The target, a HicB family protein from Bacteroidota (possibly a single domain of it): MGHLHYKGYIGSVEYSEEDNSLYGETLGMKRNAITYEGTSISELEADFQEGVDCYLEYCETSGIEPEKAFGDSLSVVIPADIHRKVVLLAERKGVSVDVFVRESLAKRVTAEL

The starting design, a 67-residue minibinder: MIRIIVYHRGRVVAIMTFPKARDSKEPMQIVRQIKKTLLRVARDNGFTEADYKDLFRQAIEQLRAQN

Computed backbone of the complex, before any changes:
């Protein structure tokens, strides 16, 4: 299991043979990146948490809204026949396309995680 | 080069220099180093948390102005 979690941010865990150390960076951020490193999992996690705290302090000091990991929107391109079927299924269920997609993804995510 | 000079009661208490950031990862690395340095300065000088926050504010304003 190779991810760190802190204050809503998610970070990778990677190994560098060259440096014989662990490192990583935040996932799902587009404009910003928080990187961290350590020689053990404990050090790596501490460095990750310090990086997140520093980022949040920077945002507060600067008057900037912190970028959330994985924003509330996702853009995908889907085949036209799938798009049509999604519309028809949403209509049959009596919900909007947005609601249908959201519920479908939530169900699949819950089943797999 | 980015140069940051922070003051406490009109006296210089830290001078920091950094290369300009080349990608989205480097700005936060610079901010982390600033924070570590200023926490150490505050500790060594017996500054309050309010003093530290002011030093940090000064540094971040200069960092953003030189970006």
């Amino acid at each position: 299991m190779g991810h760190l979690h802190y204050k809503g941010y998610i970070g990778s865990v990677e190994y560098s043979e060259e440096d014989n150390s662990l490192y990583g960076e935040t996932l799902g951020m587009k404009r910003n990146a928080i990187t961290y490193e350590g020689t053990s999992i404990s050090e790596l996690e501490a460095d990750f948490q310090e990086g997140v705290d520093c980022y949040l302090e920077y945002c507060e000091t600067s008057g900037i809204e912190p970028e959330k990991a994985f924003g509330d929107s996702l853009s995908v391109v889907i085949p036209a026949d799938i798009h049509r079927k999604v519309v028809l299924l949403a209509e049959r269920k009596g919900v909007s396309v947005d609601v249908f997609v959201r519920e479908s993804l939530a169900k699949r995510v819950t089943a797999e995680l | 080069m980015i140069r940051i000079i922070v003051y406490h009661r009109g006296r210089v208490v830290a001078i920091m220099t950094f290369p300009k950031a080349r990608d989205s990862k480097e700005p936060m690395q610079i901010v982390r180093q600033i924070k570590k340095t200023l926490l150490r300065v505050a500790r060594d000088n017996g500054f309050t948390e309010a003093d530290y926050k002011d030093l940090f504010r000064q540094a971040i304003e200069q960092l953003r102005a030189q970006n």

The site combined a helical surface of the target, running from Asp47 to Ser62, with strand residues Glu25 and Thr35 and a loop carrying Asn32 and Ala33. The binder's first helix reached across both the strand and helical regions, while its second helix lay along the target's Glu57, Tyr58, Thr61 and Ser62.

Every structure here was computed, and every statement about binding rests on a prediction, not a measurement. Each step made substitutions in the running best, initially the starting design, and was compared with it.

## Step 1: T17R, P19E, A42V

With T17R, P19E and A42V, predicted affinity was higher, and the variant became the running best. These strand, loop and helix positions made no lasting target contact before or after. Elsewhere, the binder's Gln29 gained a hydrogen bond to the backbone of target Thr35, and its Arg64 settled against target Tyr58. Any benefit was probably indirect and could not be assigned to one substitution.

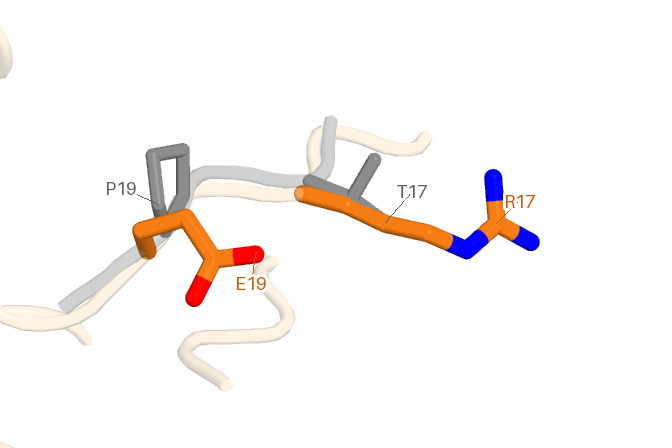
T17R and P19E, with no target residue near enough to draw; close-ups show old side chains in gray, new ones in orange and target residues in blue. Only one of the repeated predictions is pictured each time, with dashes for its possible hydrogen bonds; the text counts only contacts that most of the models share.

## Step 2: S24N, Q29D

S24N and Q29D were predicted to weaken binding greatly and were discarded. In the binder's first helix, Ser24 had rested against target Asn32, and Gln29 had hydrogen-bonded to target Thr35. The variant could not be placed reliably, so its contacts were unknown. A negative charge at 29 may have suited this acidic target poorly.

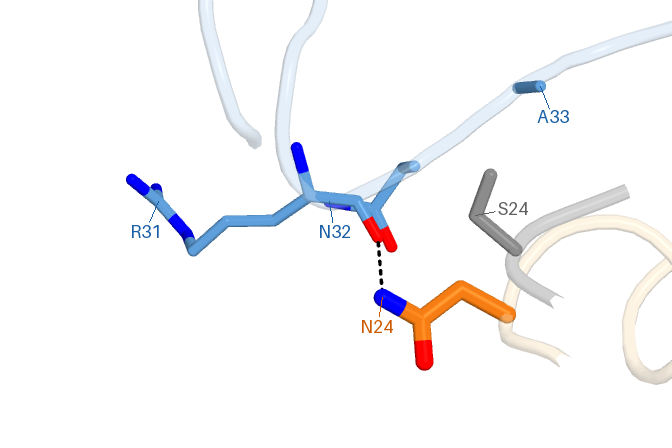
S24N beside the target's Arg31, Asn32 and Ala33.

## Step 3: M28H, I60H

The modelled interaction got much weaker with M28H and I60H, and neither was kept. The binder's Met28 had lain against target Cys54 and Tyr55, and its Ile60 against target Tyr58 and Thr61. No trustworthy complex emerged. Polar histidines plausibly made poor replacements for hydrophobic side chains, though either could have been responsible.

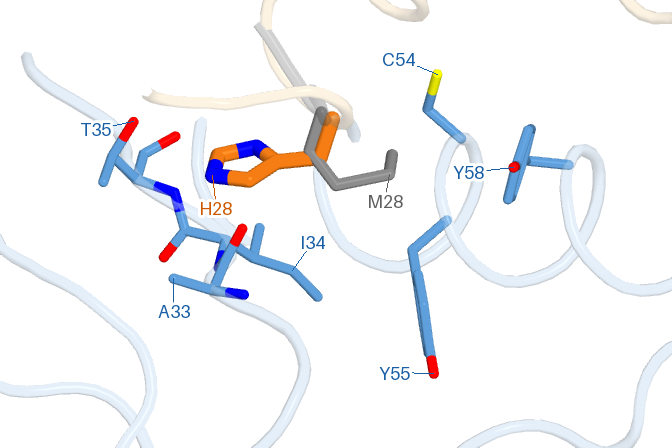
M28H laid onto the earlier pose, near the target's Cys54, Tyr55 and Tyr58.

## Step 4: Q29R, N67Q

Q29R and N67Q were expected to help, and both entered the running best. The binder's Arg29 only grazed target Thr35, giving up the glutamine's hydrogen bonds, and its terminal residue 67 stayed off the interface. The contacts did not explain the gain, although added positive charge may have complemented the acidic target.

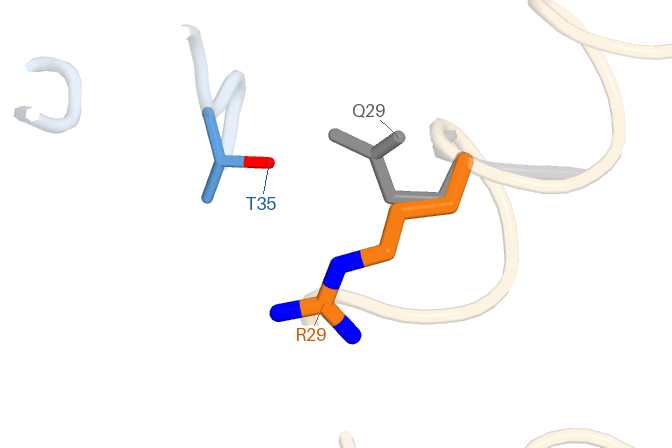
Q29R next to the target's Thr35.

## Step 5: M28Y, K53D, F56Q

Predicted affinity was lower with M28Y, K53D and F56Q, so they were dropped. The binder adopted a different pose, in which none of the new residues held a target contact. Previously, its Met28 had touched target Cys54 and Tyr55, its Lys53 had brushed target Glu57, and its Phe56 had covered target Glu57, Tyr58 and Thr61. Losing that ring, or placing an acid near a glutamate, might have displaced the binder, but no substitution was isolated.

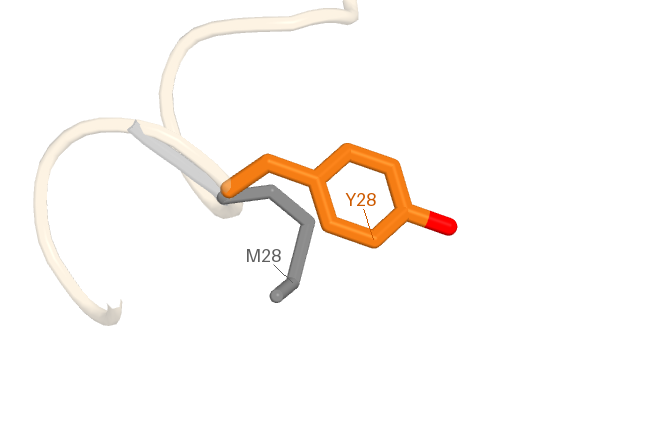
M28Y, with the old binder laid onto the new pose and no target residue close enough to draw.

## Step 6: R32K

R32K alone was predicted to weaken binding sharply and was not kept. From the first helix, the binder's Arg32 had formed salt bridges with target Asp47 and Glu50, hydrogen-bonded to the backbone of target Thr35 and Asp47, and lain across target Gly51 and Cys54. The lysine variant had no dependable pose. Since the charge was unchanged, arginine's reach and broad guanidinium group probably mattered.

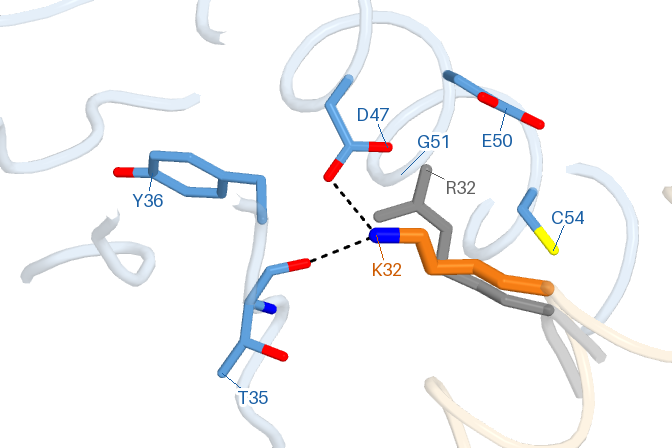
R32K among the target's Thr35, Asp47, Glu50, Gly51 and Cys54.

## Step 7: R22K, P27F

The modelled interaction got stronger with R22K and P27F, which were carried forward. The binder's loop residue 22 remained off the interface, but Phe27 in its first helix met target Tyr58, which the proline had not engaged. The binder's Ser24 also gained contact with target Asn32 and a hydrogen bond to the backbone of target Ala33, while its Arg29 hydrogen-bonded to target Thr35. Aromatic packing was the likeliest explanation, though this step did not separate the substitutions.

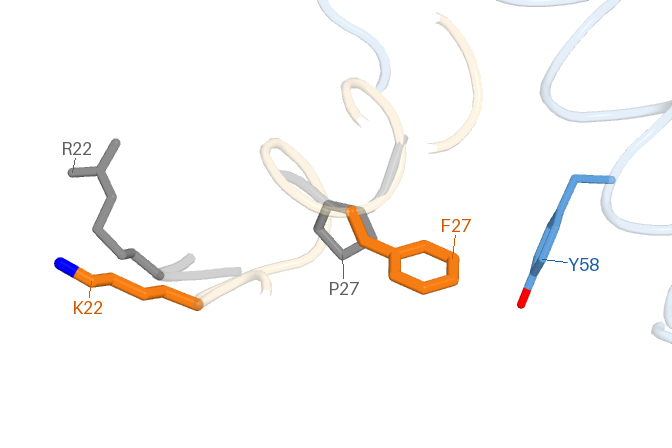
P27F and R22K, with the target's Tyr58.

## Step 8: R32K

Made in the updated running best, R32K was expected to hurt badly and was set aside. The binder's Lys32 kept the salt bridge to target Asp47 and the hydrogen bond to the backbone of target Thr35. It lost the arginine's hold on target Glu50, Gly51, Cys54 and the Asp47 backbone, and the binder's Ser24 lost its bond to target Ala33. A lysine amine apparently could not serve as many partners as a guanidinium.

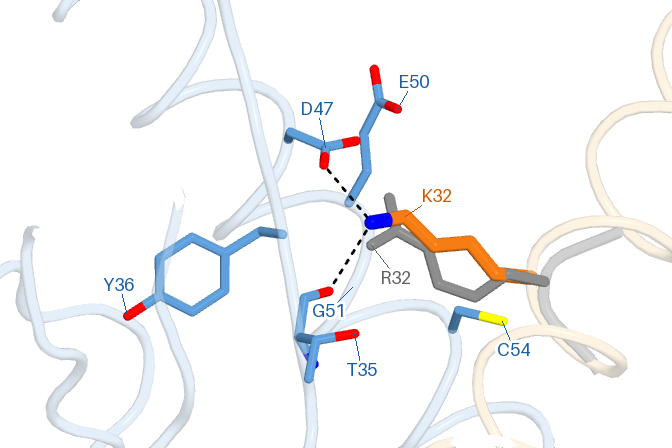
R32K with the target's Thr35, Asp47, Glu50, Gly51 and Cys54.

## Step 9: K35M, Y52V, F56Y

K35M, Y52V and F56Y left predicted affinity far lower and were abandoned. All of the original binder residues had engaged target Glu57: Lys35 through a salt bridge, Tyr52 through a hydrogen bond and packing, and Phe56 through packing. The new complex was too uncertain to interpret, but stripping the glutamate of polar partners was a plausible cause.

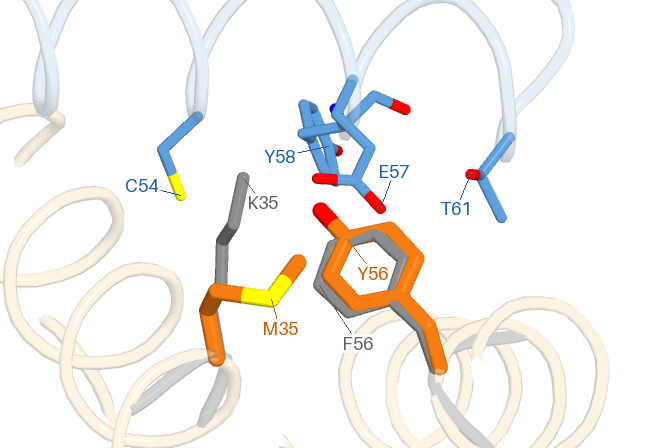
F56Y and K35M laid onto the earlier pose, by the target's Cys54, Glu57, Tyr58 and Thr61.

## Step 10: R64G

R64G was predicted to weaken binding, so arginine stayed. Near the end of the binder's second helix, Arg64 had leaned on target Tyr58 and Ser62, whereas glycine made no lasting contact and may also have loosened the helix. A salt bridge gained between binder Lys53 and target Glu57 evidently did not compensate.

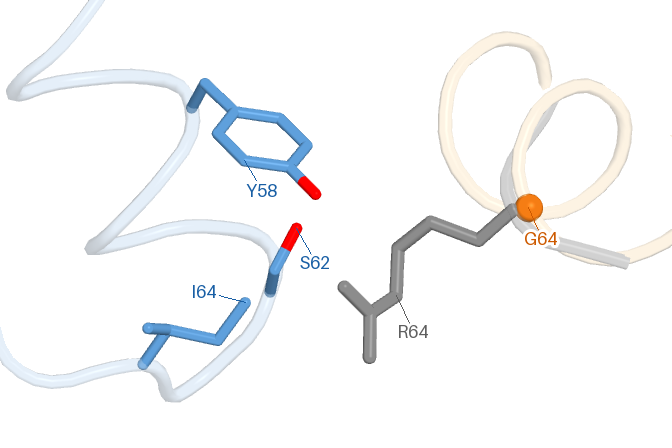
R64G near the target's Tyr58, Ser62 and Ile64.

## Step 11: M28Y

M28Y on its own was expected to help and joined the running best. The binder's Met28 had touched only target Tyr55. Tyr28 kept that contact, added target Tyr58 and Asn32, and hydrogen-bonded to the asparagine, while the binder's Arg32 drew against target Glu50. A ring with a polar tip seemed well suited to this spot between aromatic residues and a loop. The loss in step 5 therefore probably came from the accompanying substitutions or the earlier background.

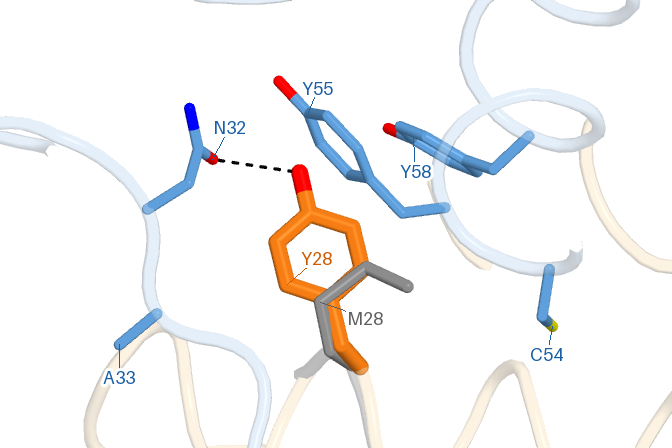
M28Y among the target's Asn32, Tyr55 and Tyr58.

## Step 12: Y28H, V31Y, F56M

The modelled interaction got far weaker with Y28H, V31Y and F56M, and none was retained. The binder's Tyr28, Val31 and Phe56 had all touched target Tyr58, with the valine also against target Cys54. No reliable arrangement was found for the variant. A bulky tyrosine at 31 may have crowded the patch, while the other substitutions removed large rings from it.

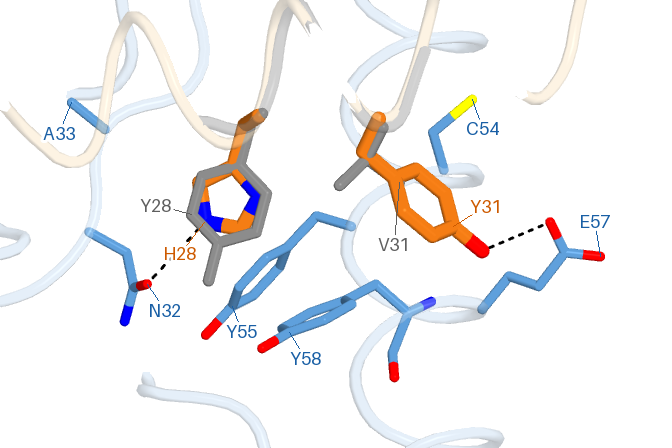
Y28H and V31Y near the target's Asn32, Cys54, Tyr55 and Tyr58.

## Step 13: R29Q, R32K, D44E

R29Q, R32K and D44E were expected to hurt severely and went no further. The binder's Arg29 had hydrogen-bonded to target Thr35, its Arg32 had bridged target Asp47 and Glu50, and its Asp44 had been off the interface. The variant's placement was uncertain. Given steps 6 and 8, R32K could have accounted for the loss by itself.

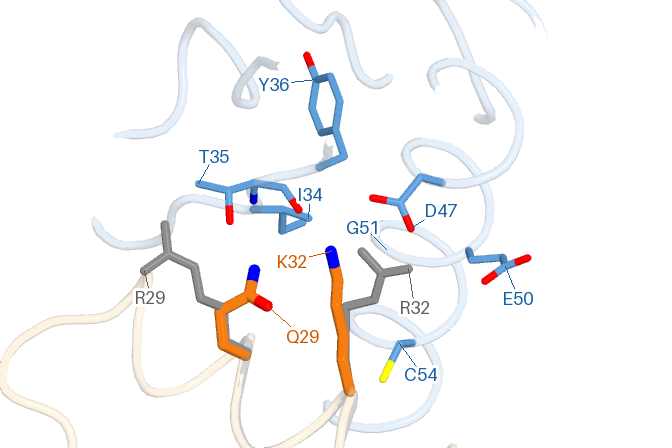
R32K and R29Q laid onto the earlier pose, beside the target's Thr35, Asp47 and Glu50.

## Step 14: K35Q

Predicted affinity fell steeply with K35Q, and lysine was retained. In the first helix, the binder's Lys35 had run along target Cys54 and formed a salt bridge with target Glu57. The variant yielded no credible pose. Glutamine can hydrogen-bond but is shorter and neutral, suggesting that charge and reach mattered here, consistent with K35M in step 9.

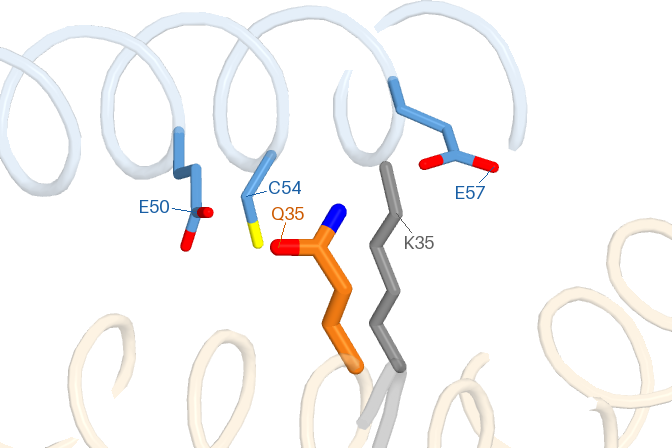
K35Q near the target's Glu50, Cys54 and Glu57.

## Step 15: V31I, R32I

Together, V31I and R32I were predicted to weaken binding markedly, and both were dropped. The binder's Ile31 preserved the valine's contacts with target Cys54 and Tyr58. Its Ile32 touched only target Cys54, leaving target Asp47 and Glu50 without their salt bridges to this position. That made R32I the likelier cause.

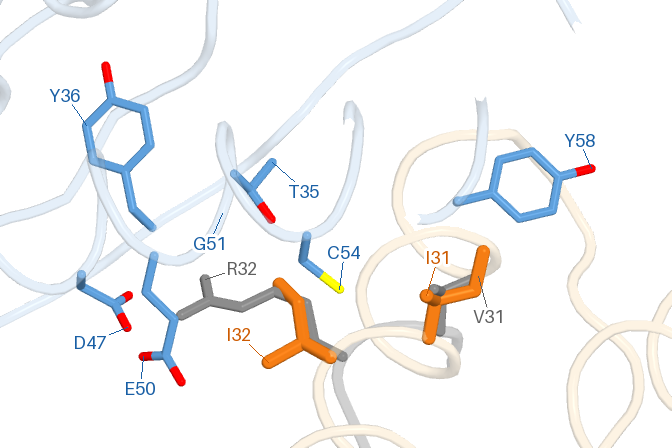
R32I and V31I with the target's Asp47, Glu50, Cys54 and Tyr58.

## Step 16: R29L, F56Q

With R29L and F56Q, the modelled interaction got much weaker, and the running best stood. The variant had no convincing pose. Leucine could not reproduce binder Arg29's hydrogen bond to target Thr35, and glutamine lacked the flat surface that binder Phe56 had spread over target Glu57, Tyr58 and Thr61. Either loss could have mattered.

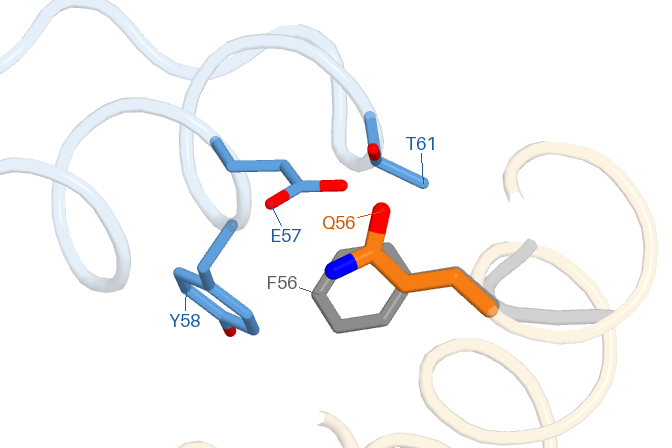
F56Q laid onto the earlier pose, against the target's Glu57, Tyr58 and Thr61.

## Step 17: Y28M, R29Q, Q33K

Y28M, R29Q and Q33K gave much lower predicted affinity and were not adopted. The binder's Met28 touched target Cys54 and Tyr55 but lost the tyrosine's contacts with target Asn32 and Tyr58, and its Arg32 no longer pressed against target Glu50. Binder Gln29 still hydrogen-bonded to target Thr35, and binder residue 33 stayed off the interface, so the contacts pointed mainly to position 28.

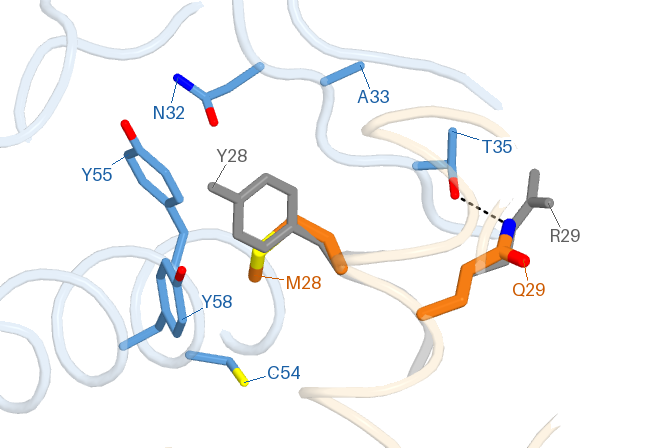
Y28M and R29Q near the target's Asn32, Thr35, Cys54, Tyr55 and Tyr58.

## Step 18: F27P

The single reversion F27P was expected to hurt greatly, so phenylalanine remained. Contact between binder residue 27 and target Tyr58 vanished. The binder's Ser24 also let go of target Asn32 and Ala33, and its Lys25 of target Thr35. Phe27 thus appeared both to supply packing and to help seat the start of the helix, supporting the reading of step 7.

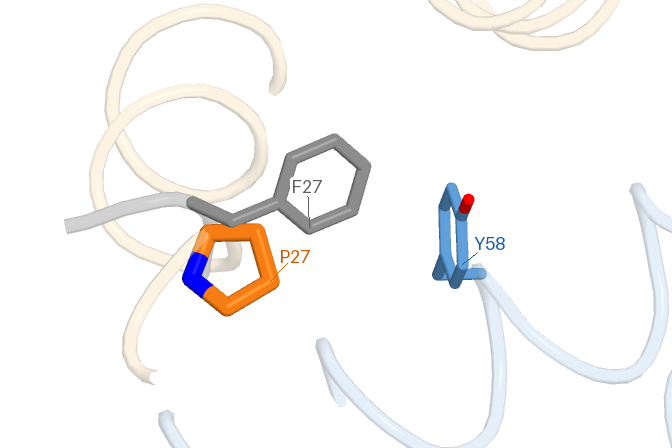
F27P beside the target's Tyr58.

## Step 19: Y28M, R29Q

Y28M and R29Q were predicted to weaken binding substantially and were discarded. The binder's Met28 held only target Tyr55, its Gln29 kept a hydrogen bond to target Thr35, and its Arg32 again lost packing against target Glu50. The decline in step 17 therefore did not require Q33K. Losing the tyrosine probably mattered, as step 11 suggested, though the charge at 29 may have contributed.

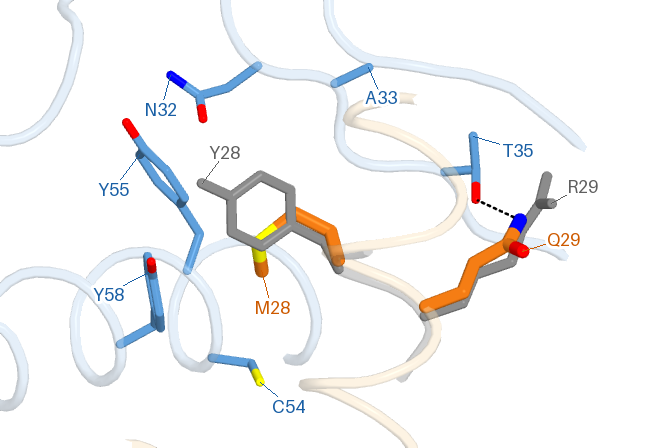
Y28M and R29Q with the target's Asn32, Thr35, Tyr55 and Tyr58.

## The design and its target

The best design overall came from step 11 and carried T17R, P19E, R22K, P27F, M28Y, Q29R, A42V and N67Q. Its interface was modelled with confidence, and its predicted affinity was far higher than the starting design's.

Its sequence: MIRIIVYHRGRVVAIMRFEKAKDSKEFYRIVRQIKKTLLRVVRDNGFTEADYKDLFRQAIEQLRAQQ

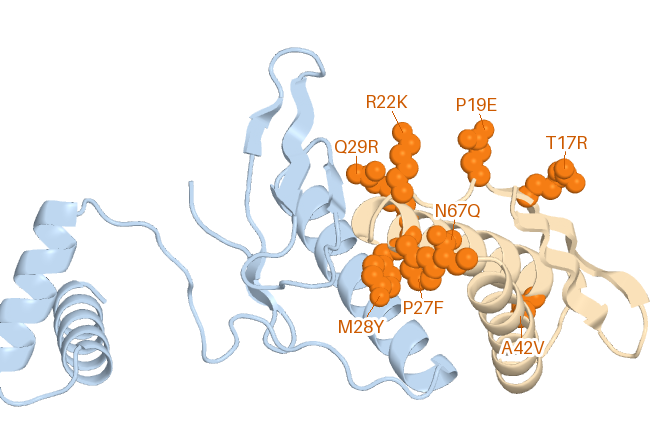
The whole final complex, with the target in pale blue, the binder in pale orange and side chains that differ from the start as orange spheres.

The predictions favored long, positive side chains facing the target's acids. Binder position 32 called for arginine, spanning target Asp47 and Glu50, and position 35 for lysine, paired with target Glu57.

They also favored aromatic and hydrophobic cover around target Tyr58. The clearest evidence was for binder Phe27 and Tyr28, the latter also hydrogen-bonding to target Asn32, and for Arg64 over glycine. The binder's Val31, Phe56 and Ile60 completed this patch, and its Arg29 reached target Thr35, but these were only ever changed alongside other residues.

The substitutions to avoid, on these predictions, were lysine at binder position 32, a neutral residue at 35, proline at 27 and glycine at 64. More tentatively, the same applied to isoleucine at 32, new acids facing the target, and smaller or more polar replacements for the binder's rings.